# A nanobody against a Streptomyces GFA family protein

The nanobody covers a mixed surface on its target, a GFA family protein from Streptomyces. Helices supply charged and polar side chains, while strands and loops present a tryptophan, a phenylalanine and a proline among further polar groups. All structures and binding effects described here are computed; none is measured.

Target sequence: MTSPTPAVTTPLSGACQCGKIQFTVAGEPDYPHTCSCRDCQRLSGAPMMSWASFPLDGLAWSGGEPSWHYTWPDSKRGFCPNCGSQVCVLDDGATTIALTLSALGNPPELVPVNQSFRENAVPWLPQVPDTRDRLHS

Starting nanobody sequence: EVQLVESGGGLVQPGGSLRLSCAASGFTLSGMYISWVRQAPGKGLEWIGRIYEDGEIEYNPSLKSLVTISRDNSKNTLYLQMNSLRAEDTATYYCARPKSQHTEKYYWGQGTTVTVSS

Folding the sequences together gives this model.
């Protein structure tokens, strides 16, 4: 059962920093969150990344497509090879794709409701609180 | 089907040592992240440490001197060695693996209970 997400006008548009990767995504967004795992920190050079999941069949690449790097045997990160932007993560065989909130332009309706891999978080940065309990049934 | 089964818990005296096991099936331990986590009675979950697919291990700094994580790939089994145990180490101990990198969903074992008491 997914928590209610604020109404979001779809499709949303997104892009990498240089604009060579562009996309639209339709469908219900799910689980806006930040992540402090080792892969997110090392690949971004930041203390966390931010994500939301969308139906894969609602995604359309309208510019170039990302290059892919497997971080787990069955899970890959999509990035722009020209500018380095991290855009998405996709599990092999999945029906959903996680997109970075930054590539979507940080829409104000997609507010992180949790921080994954809190145990890896840097100690000098306040963590994003888990607010799912206040929203679930 | 992914399963994790912890064993090796029991009653131990303060200052004692104990080795817990986590037998994994339905996936290969050496290809995934996997963590040890504990929950003391009436408390929240406390992360103990994680072994990565490349063999790197991260520990909770407050527990690092107490615990050692290891893996036996031929048995697809993760271990938690605990030394110099204290009453505050009484807890149910779990191994856990995230289902994917971008979700909060985990595969959990049933847990094994460690009681540290004189």
């Amino acid at each position: 059962m997914t928590s209610p997400t604020p109404a979001v006008t779809t499709p949303l548009s997104g892009a990498c920093q240089c604009g060579k990767i562009q996309f639209t995504v339709a469908g219900e967004p799910d689980y806006p969150h930040t992540c402090s795992c080792r892969d997110c920190q090392r690949l971004s050079g930041a203390p966390m990344m931010s994500w939301a999941s969308f139906p894969l069949d609602g995604l359309a690449w309208s510019g170039g497509e990302p290059s892919w790097h497997y971080t787990w045997p069955d899970s890959k990160r999509g990035f722009c090879p020209n500018c380095g932007s991290q855009v998405c993560v996709l599990d092999d065989g999945a029906t959903t794709i996680a997109l970075t909130l930054s590539a979507l332009g940080n829409p104000p309706e997609l507010v992180p409701v949790n921080q994954s891999f809190r145990e890896n978080a840097v100690p000098w940065l306040p963590q994003v609180p888990d607010t799912r309990d206040r929203l679930h049934s | 089907e992914v399963q994790l089964v912890e064993s090796g818990g029991g009653l131990v005296q303060p200052g004692g040592s104990l080795r817990l096991s986590c037998a994994a099936s339905g996936f290969t331990l050496s290809g995934m992240y996997i963590s040890w986590v504990r929950q003391a009675p009436g408390k929240g979950l406390e992360w103990i440490g994680r072994i990565y697919e490349d063999g790197e291990i991260e520990y909770n700094p407050s527990l690092k001197s107490l615990v050692t994580i290891s893996r036996d790939n031929s048995k697809n089994t993760l271990y938690l060695q605990m030394n110099s145990l204290r009453a505050e180490d009484t807890a149910t101990y779990y191994c856990a693996r995230p289902k994917s990198q971008h979700t909060e969903k985990y595969y959990w074992g049933q847990g094994t209970t460690v009681t540290v008491s004189s």

Numbering runs sequentially along each chain and follows no antibody scheme. Each design is built on, and compared with, the best design so far.

## CDR1 and the patch around target Trp72

Q: How is binding predicted to shift, if at all, with p.Met32Tyr?

A: It shifts sharply upward in the prediction. In the binder's CDR1, Met32 rests only against target Trp72. Tyr32 keeps that contact, reaches target Pro73 and Asp74, and hydrogen-bonds to Asp74. Binder Tyr33 and Glu104 also gain packing against target Asp39 and Ser116, respectively. A rigid ring probably covers this patch better than a flexible methionine. The mutation is carried forward.

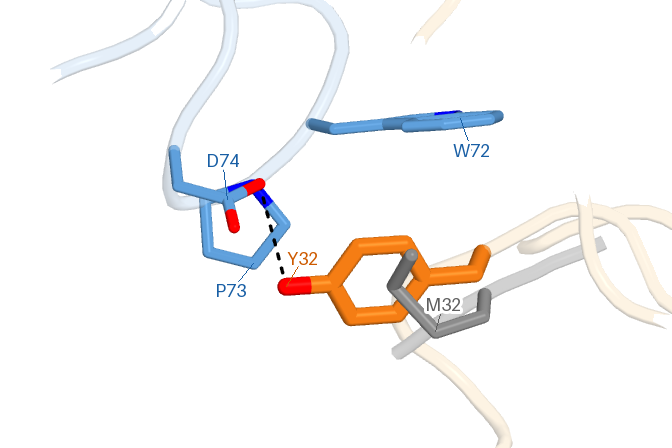
Close-up of p.Met32Tyr, with the old side chain gray, the new one orange, and target Trp72, Pro73 and Asp74 blue. Here and below, any dashes link polar atoms that lie close in one sampled model; the text follows the consensus of the predictions, so the two can differ.

Q: Are p.Tyr32Trp and p.Pro98Leu together expected to make the binder stick better?

A: No, they make predicted binding much worse. Binder Trp32 touches the same residues as the tyrosine but loses the hydrogen bond to target Asp74. In CDR3, Leu98 lies against target Trp72 and Phe117, as proline does. Added bulk or a looser loop could be responsible, but the mutations cannot be judged separately.

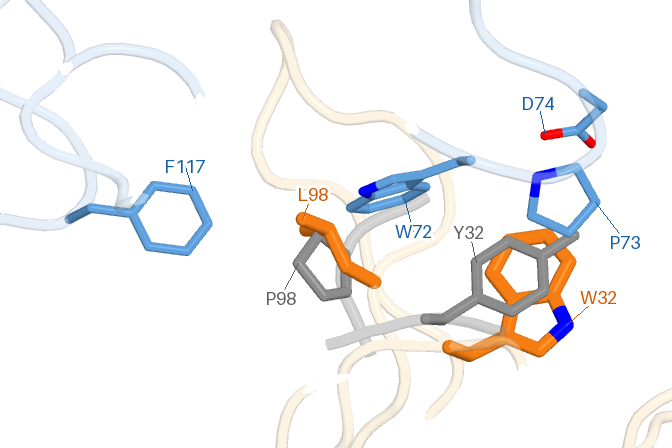
Mutations p.Tyr32Trp and p.Pro98Leu with target Trp72, Pro73, Asp74 and Phe117.

Q: Does p.Tyr32Val impair predicted binding?

A: Yes, modelled binding is severely impaired. Binder Val32 still meets target Trp72 and Pro73 but falls short of Asp74. Binder Tyr33 also loses its hold on target Asp39, and new packing by binder Gln101 does not compensate. Valine seems too small to stand in for the ring.

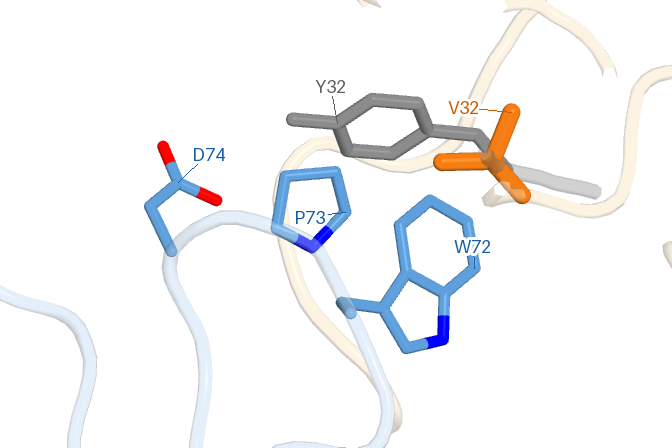
Mutation p.Tyr32Val beside target Trp72, Pro73 and Asp74.

## CDR2, CDR3 and the charged surfaces

Q: Is p.Glu53Thr predicted to make the nanobody bind better?

A: No, it is predicted to bind worse. Glu53 in CDR2 sits near the like charge of target Asp39, while Thr53 has no lasting target contact. Binder Tyr33 loses its packing on Asp39, and binder Gln101 trades its hydrogen bond to that residue for one to target Ser75. These indirect changes may outweigh any relief from repulsion.

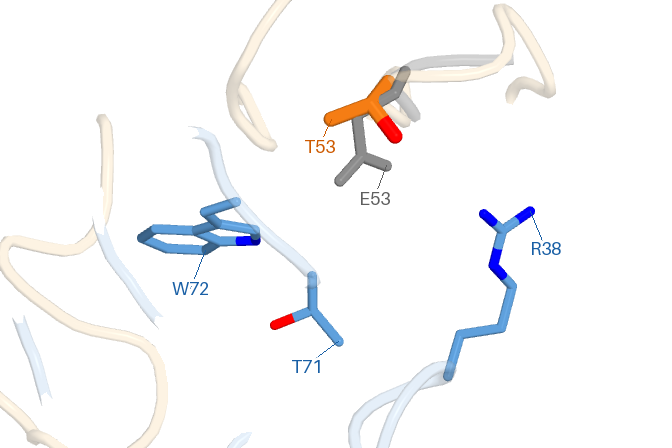
Mutation p.Glu53Thr with target Arg38, Thr71 and Trp72.

Q: Could you tell me whether p.Tyr32Trp with p.Tyr52Asn improves computed affinity?

A: No, computed affinity drops steeply. Binder Trp32 again lacks the hydrogen bond to target Asp74. In CDR2, Tyr52 lies against target Arg38 and hydrogen-bonds to target Asn120, whereas Asn52 only grazes Arg38. Binder Tyr33 also loses contact with target Asp39. With both loops disturbed, neither mutation can take the blame alone.

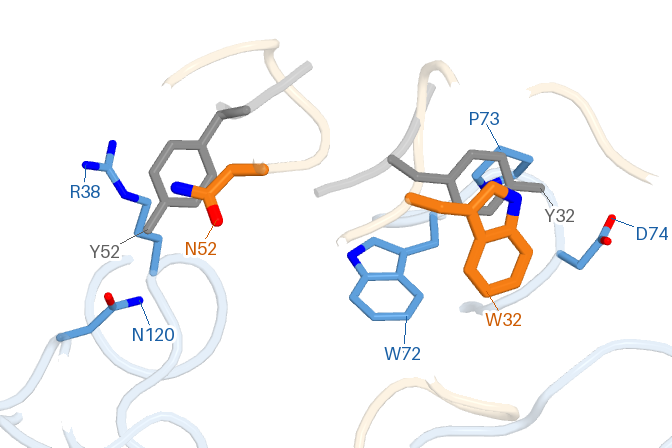
Mutations p.Tyr32Trp and p.Tyr52Asn with target Arg38, Trp72, Pro73, Asp74 and Asn120.

Q: How does modelled binding shift, if at all, with p.Glu56Gln and p.Glu104Arg?

A: Modelled binding hardly shifts. Glu56 in CDR2 forms salt bridges with target Arg38 and Arg42, and Gln56 keeps both partners through hydrogen bonds. In CDR3, Arg104 stays against target Tyr31, leaves Ser116 and gains a salt bridge with target Asp30. Both exchanges may be harmless, or they may cancel. Neither is kept.

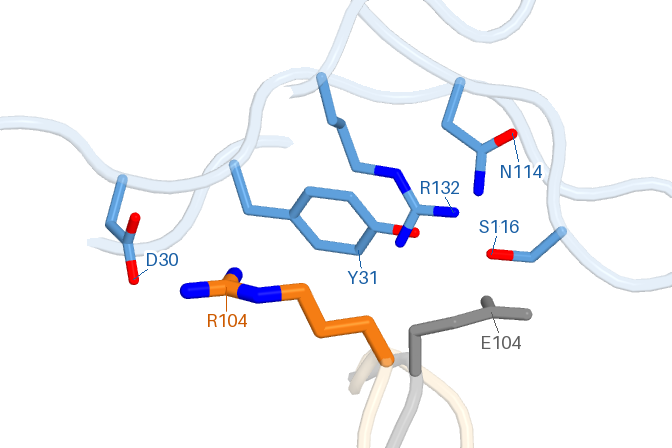
Mutation p.Glu104Arg among target Asp30, Tyr31, Ser116 and Arg132.

Q: Is p.Glu104Pro expected to make the binder stick better?

A: No, predicted binding stays roughly where it is. Binder Pro104 retains the contact with target Tyr31 and gives up the one with target Ser116. Neither that lost contact nor the negative charge appears to matter much here. Glu104 stays.

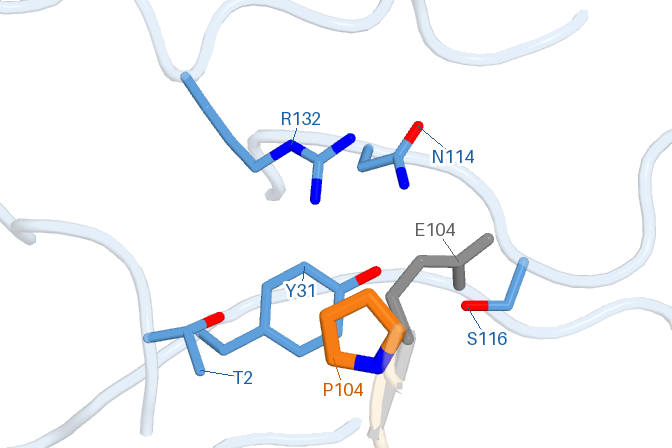
Mutation p.Glu104Pro near target Tyr31, Asn114, Ser116 and Arg132.

Q: Do p.Tyr52Thr and p.Ser100His together impair predicted binding?

A: Yes, predicted binding is greatly impaired. Beforehand, binder Tyr52 engages target Arg38 and Asn120, while Ser100 in CDR3 just brushes target Trp72 and Asp91. The mutant cannot be placed reliably on the target, so there are no trustworthy new contacts to explain the loss or divide it between the mutations.

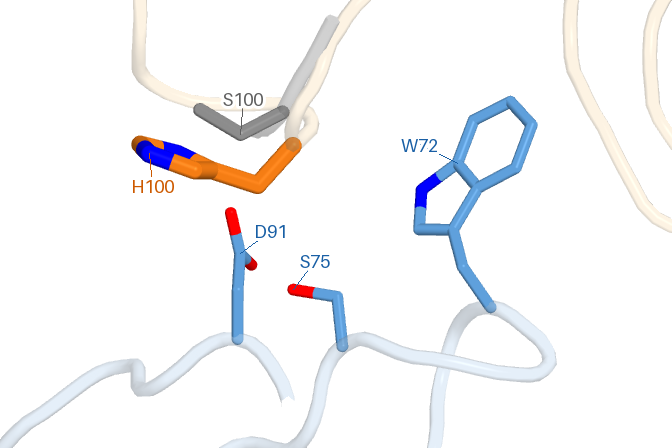
Mutation p.Ser100His with target Trp72, Ser75 and Asp91.

Q: Do p.Gly31Tyr and p.Glu104Ile give better modelled binding?

A: No, modelled binding stays about the same. Gly31 in CDR1 only skims target Trp72 and Pro73, and the tyrosine replacing it settles against Pro73. Binder Ile104 keeps contact with the target's own Tyr31 but not its Ser116. The added packing brings no evident net gain, and neither mutation is kept.

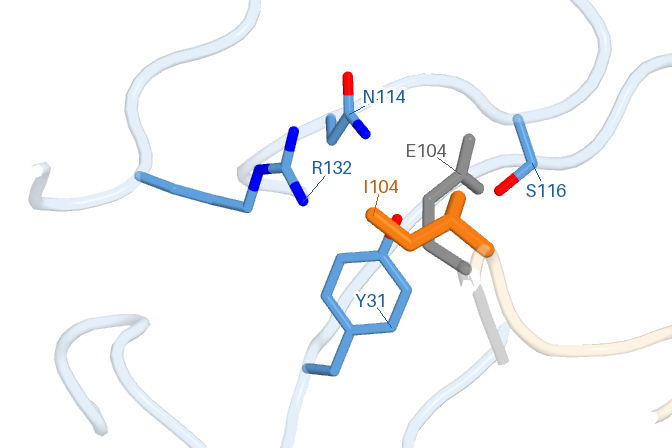
Mutation p.Glu104Ile beside target Tyr31, Asn114, Ser116 and Arg132.

Q: Could you say whether p.Glu56Trp improves predicted affinity?

A: No, predicted affinity drops. Binder Glu56 pairs with target Arg38 and Arg42, but Trp56 makes only glancing contact with Arg38. Since the design containing Gln56 holds level, the position probably needs a polar group that can accept hydrogen bonds from these arginines, though perhaps not a full charge.

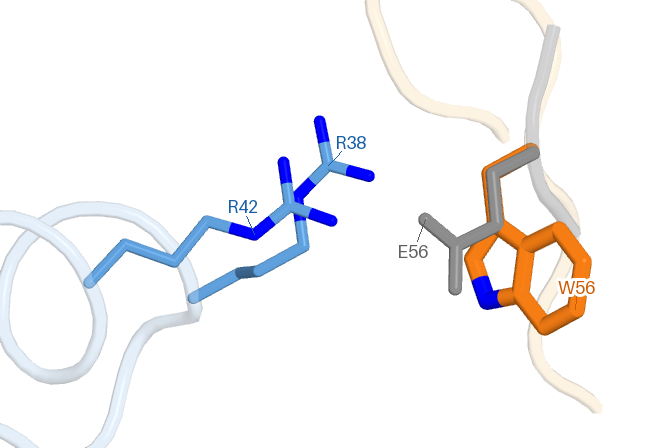
Mutation p.Glu56Trp with target Arg38 and Arg42.

Q: What shift in binding, if any, is computed for p.Ile57Thr?

A: Essentially none is computed. Neither isoleucine nor threonine at this CDR2 position makes persistent contact with the target, which likely explains why the added polarity matters so little. Ile57 is retained.

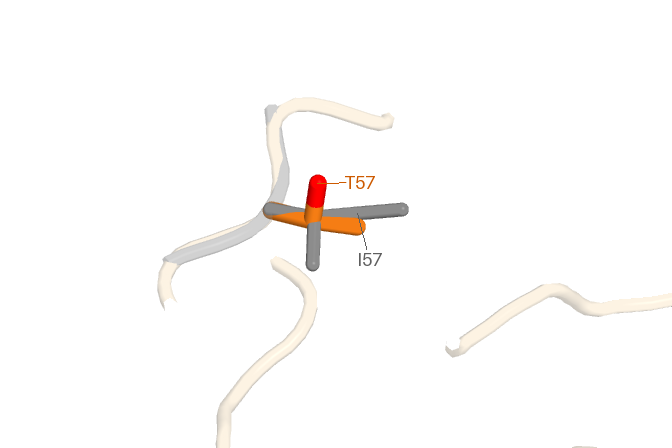
Mutation p.Ile57Thr, with no target residue near enough to draw.

Q: Is the binder expected to stick better with p.Tyr52Glu?

A: No, the mutation makes predicted binding worse. Binder Glu52 still leans on target Arg38, but forms no salt bridge with it and loses the hydrogen bond to target Asn120. Tyrosine probably suits this spot by offering the arginine a flat ring while its hydroxyl reaches the asparagine. An opposite charge alone seems a poor substitute.

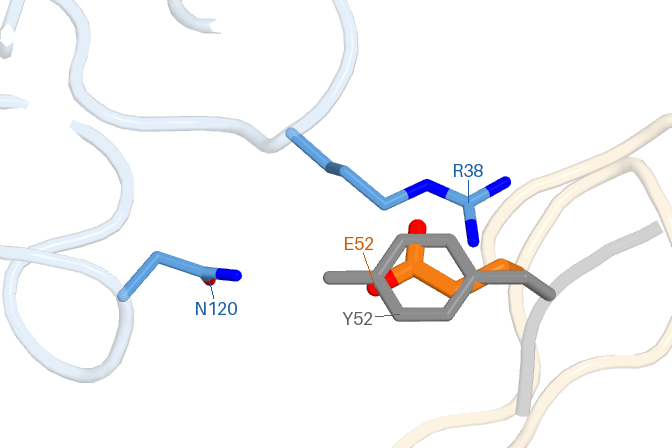
Mutation p.Tyr52Glu beside target Arg38 and Asn120.

## Around target Asp39, Trp72 and Phe117

Q: Does p.Tyr33Phe impair modelled binding?

A: No, it improves modelled binding. Tyr33 in CDR1 touches target Asp39 and hydrogen-bonds to its side chain and backbone. Phe33 gives up those contacts but remains against target Trp72 and Phe117. Burying a hydroxyl means stripping away its water, and here the hydrogen bonds may not repay that cost. Phe33 joins Tyr32 in the best design so far.

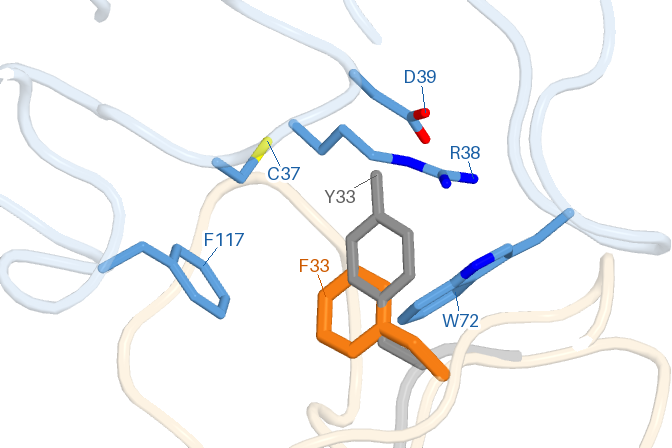
Mutation p.Tyr33Phe among target Asp39, Trp72 and Phe117.

Q: Is p.Gln101Pro predicted to make the nanobody bind better?

A: No, predicted binding stays about the same. Gln101 in CDR3 hydrogen-bonds to target Asp39 and Thr71 and rests on Trp72. Pro101 drops the hydrogen bonds and nestles against target Trp72 and Ser75. Compact packing and a stiffer backbone may balance the lost polar contacts. The best design so far is unchanged.

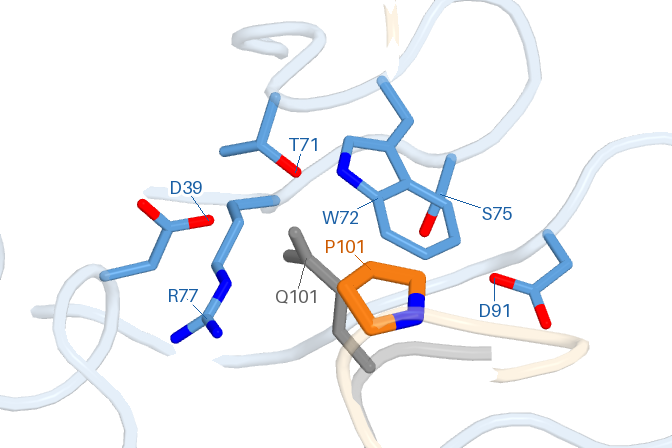
Mutation p.Gln101Pro with target Asp39, Thr71, Trp72 and Ser75.

Q: Could you tell me whether p.Gly31Ile with p.Gln101Pro improves computed affinity?

A: Yes, computed affinity improves. Binder Ile31 sits against target Pro73, which glycine scarcely reaches, and binder Pro101 again trades hydrogen bonds for a seat on target Trp72 and Ser75. Because the proline alone is neutral, the gain points to Ile31, at least in its company. Tyrosine at binder position 31 also reaches Pro73, in a pairing that brings no gain, so shape or context probably matters.

Elsewhere, binder His102 and Glu104 gain packing on target Asp91 and Phe117, respectively. Binder Glu53 is no longer near the like charge of target Asp39, though Glu104 approaches that of target Glu119. Binder Tyr32 lets go of target Asp74, suggesting that their hydrogen bond is dispensable. Both mutations are carried forward.

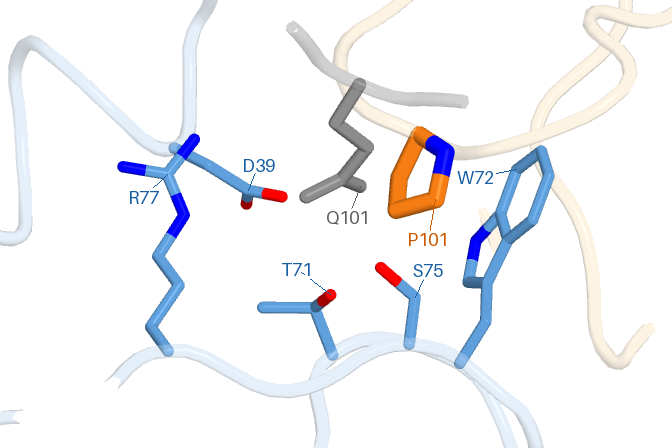
Mutation p.Gln101Pro among target Asp39, Thr71, Trp72, Ser75 and Arg77.

Q: How does predicted binding shift, if at all, with p.Pro101Asn?

A: Predicted binding shifts downward. Binder Asn101 stays on target Trp72, leaves Ser75, and hydrogen-bonds to target Asp39, Thr71 and Arg77. The contacts alone do not explain the decline. Nor does polarity, since glutamine matches proline in an earlier background. The shorter amide may make its bonds at a greater cost in loop strain. Pro101 stays.

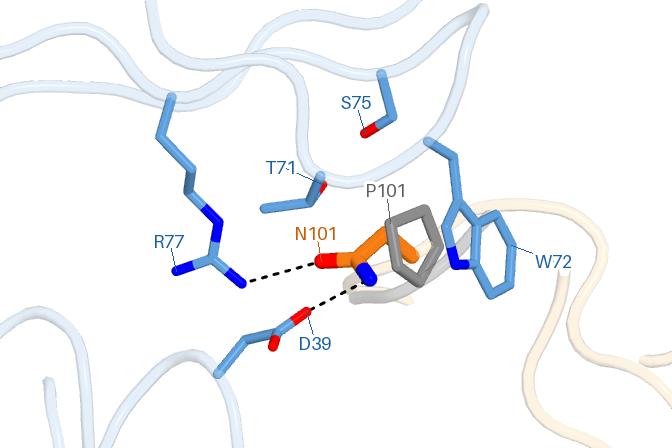
Mutation p.Pro101Asn with target Asp39, Thr71, Trp72, Ser75 and Arg77.

Q: Are p.Tyr52Arg and p.Ser100Gly together expected to make the binder stick better?

A: No, they make predicted binding far worse. Binder Arg52 gains a salt bridge with target Glu119, but loses the hydrogen bond to target Asn120 and brings positive charge close to target Arg38. Binder Gly100 cannot keep the serine's hydrogen bond to target Asp91. The nanobody moves on the surface, and binder Asp54 loses its salt bridge with Arg38. Repulsion is a plausible contributor, although neither mutation is tested alone. Neither is kept.

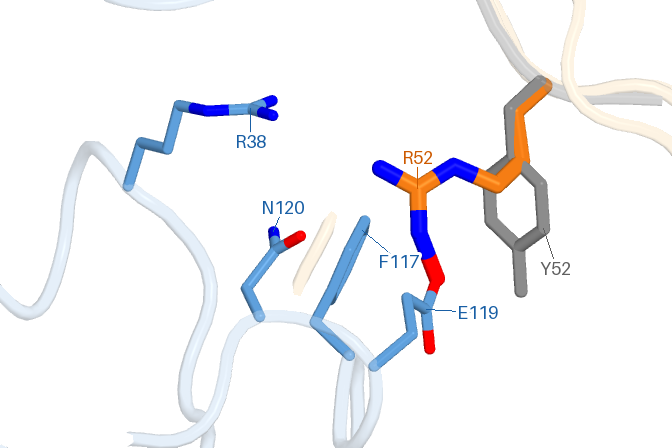
Mutation p.Tyr52Arg with target Arg38, Phe117, Glu119 and Asn120, the old binder laid onto the new pose.

## The whole interface

The best design overall carries p.Gly31Ile, p.Met32Tyr, p.Tyr33Phe and p.Gln101Pro. It is predicted to bind far better than the starting nanobody, and its interface is modelled with confidence.

Final sequence: EVQLVESGGGLVQPGGSLRLSCAASGFTLSIYFISWVRQAPGKGLEWIGRIYEDGEIEYNPSLKSLVTISRDNSKNTLYLQMNSLRAEDTATYYCARPKSPHTEKYYWGQGTTVTVSS

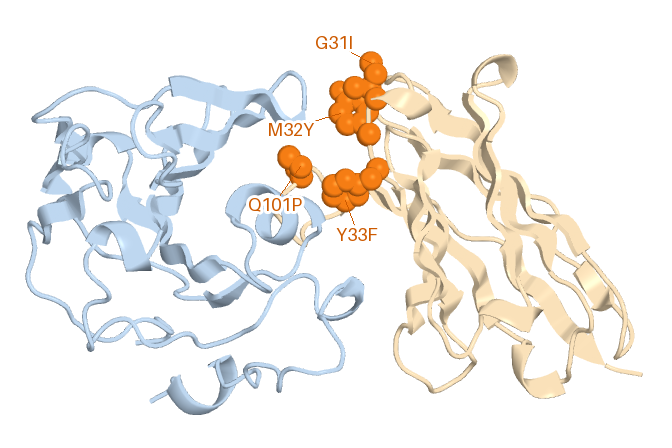
The whole final complex, with the target pale blue, the binder pale orange, and side chains that differ from the start as orange spheres.

## What this target wants from a binder

The predictions favor close, largely nonpolar packing over target Trp72, Pro73 and Phe117. The binder supplies it with isoleucine at 31, tyrosine at 32 and phenylalanine at 33, alongside prolines at 98 and 101. Extra hydrogen bonds are no guarantee here: Phe33 outperforms tyrosine, and Pro101 outperforms asparagine.

On the helices, the predictions favor matched polar partners. Binder Tyr52 spans target Arg38 and Asn120, and every design that replaces it fares worse. Position 56 suits glutamate, or possibly glutamine, facing target Arg38 and Arg42. Binder Arg50, Asp54 and Glu58 pair with target Glu119, Arg38 and Asn120, respectively, though their importance is untested. Binder Ser100 and His102 hydrogen-bond to target Asp91, while binder positions 57 and 104 appear tolerant.

The predictions argue against a small side chain such as valine at binder position 32, tryptophan at 56, threonine in place of Glu53, asparagine at 101, and probably a positive charge beside target Arg38.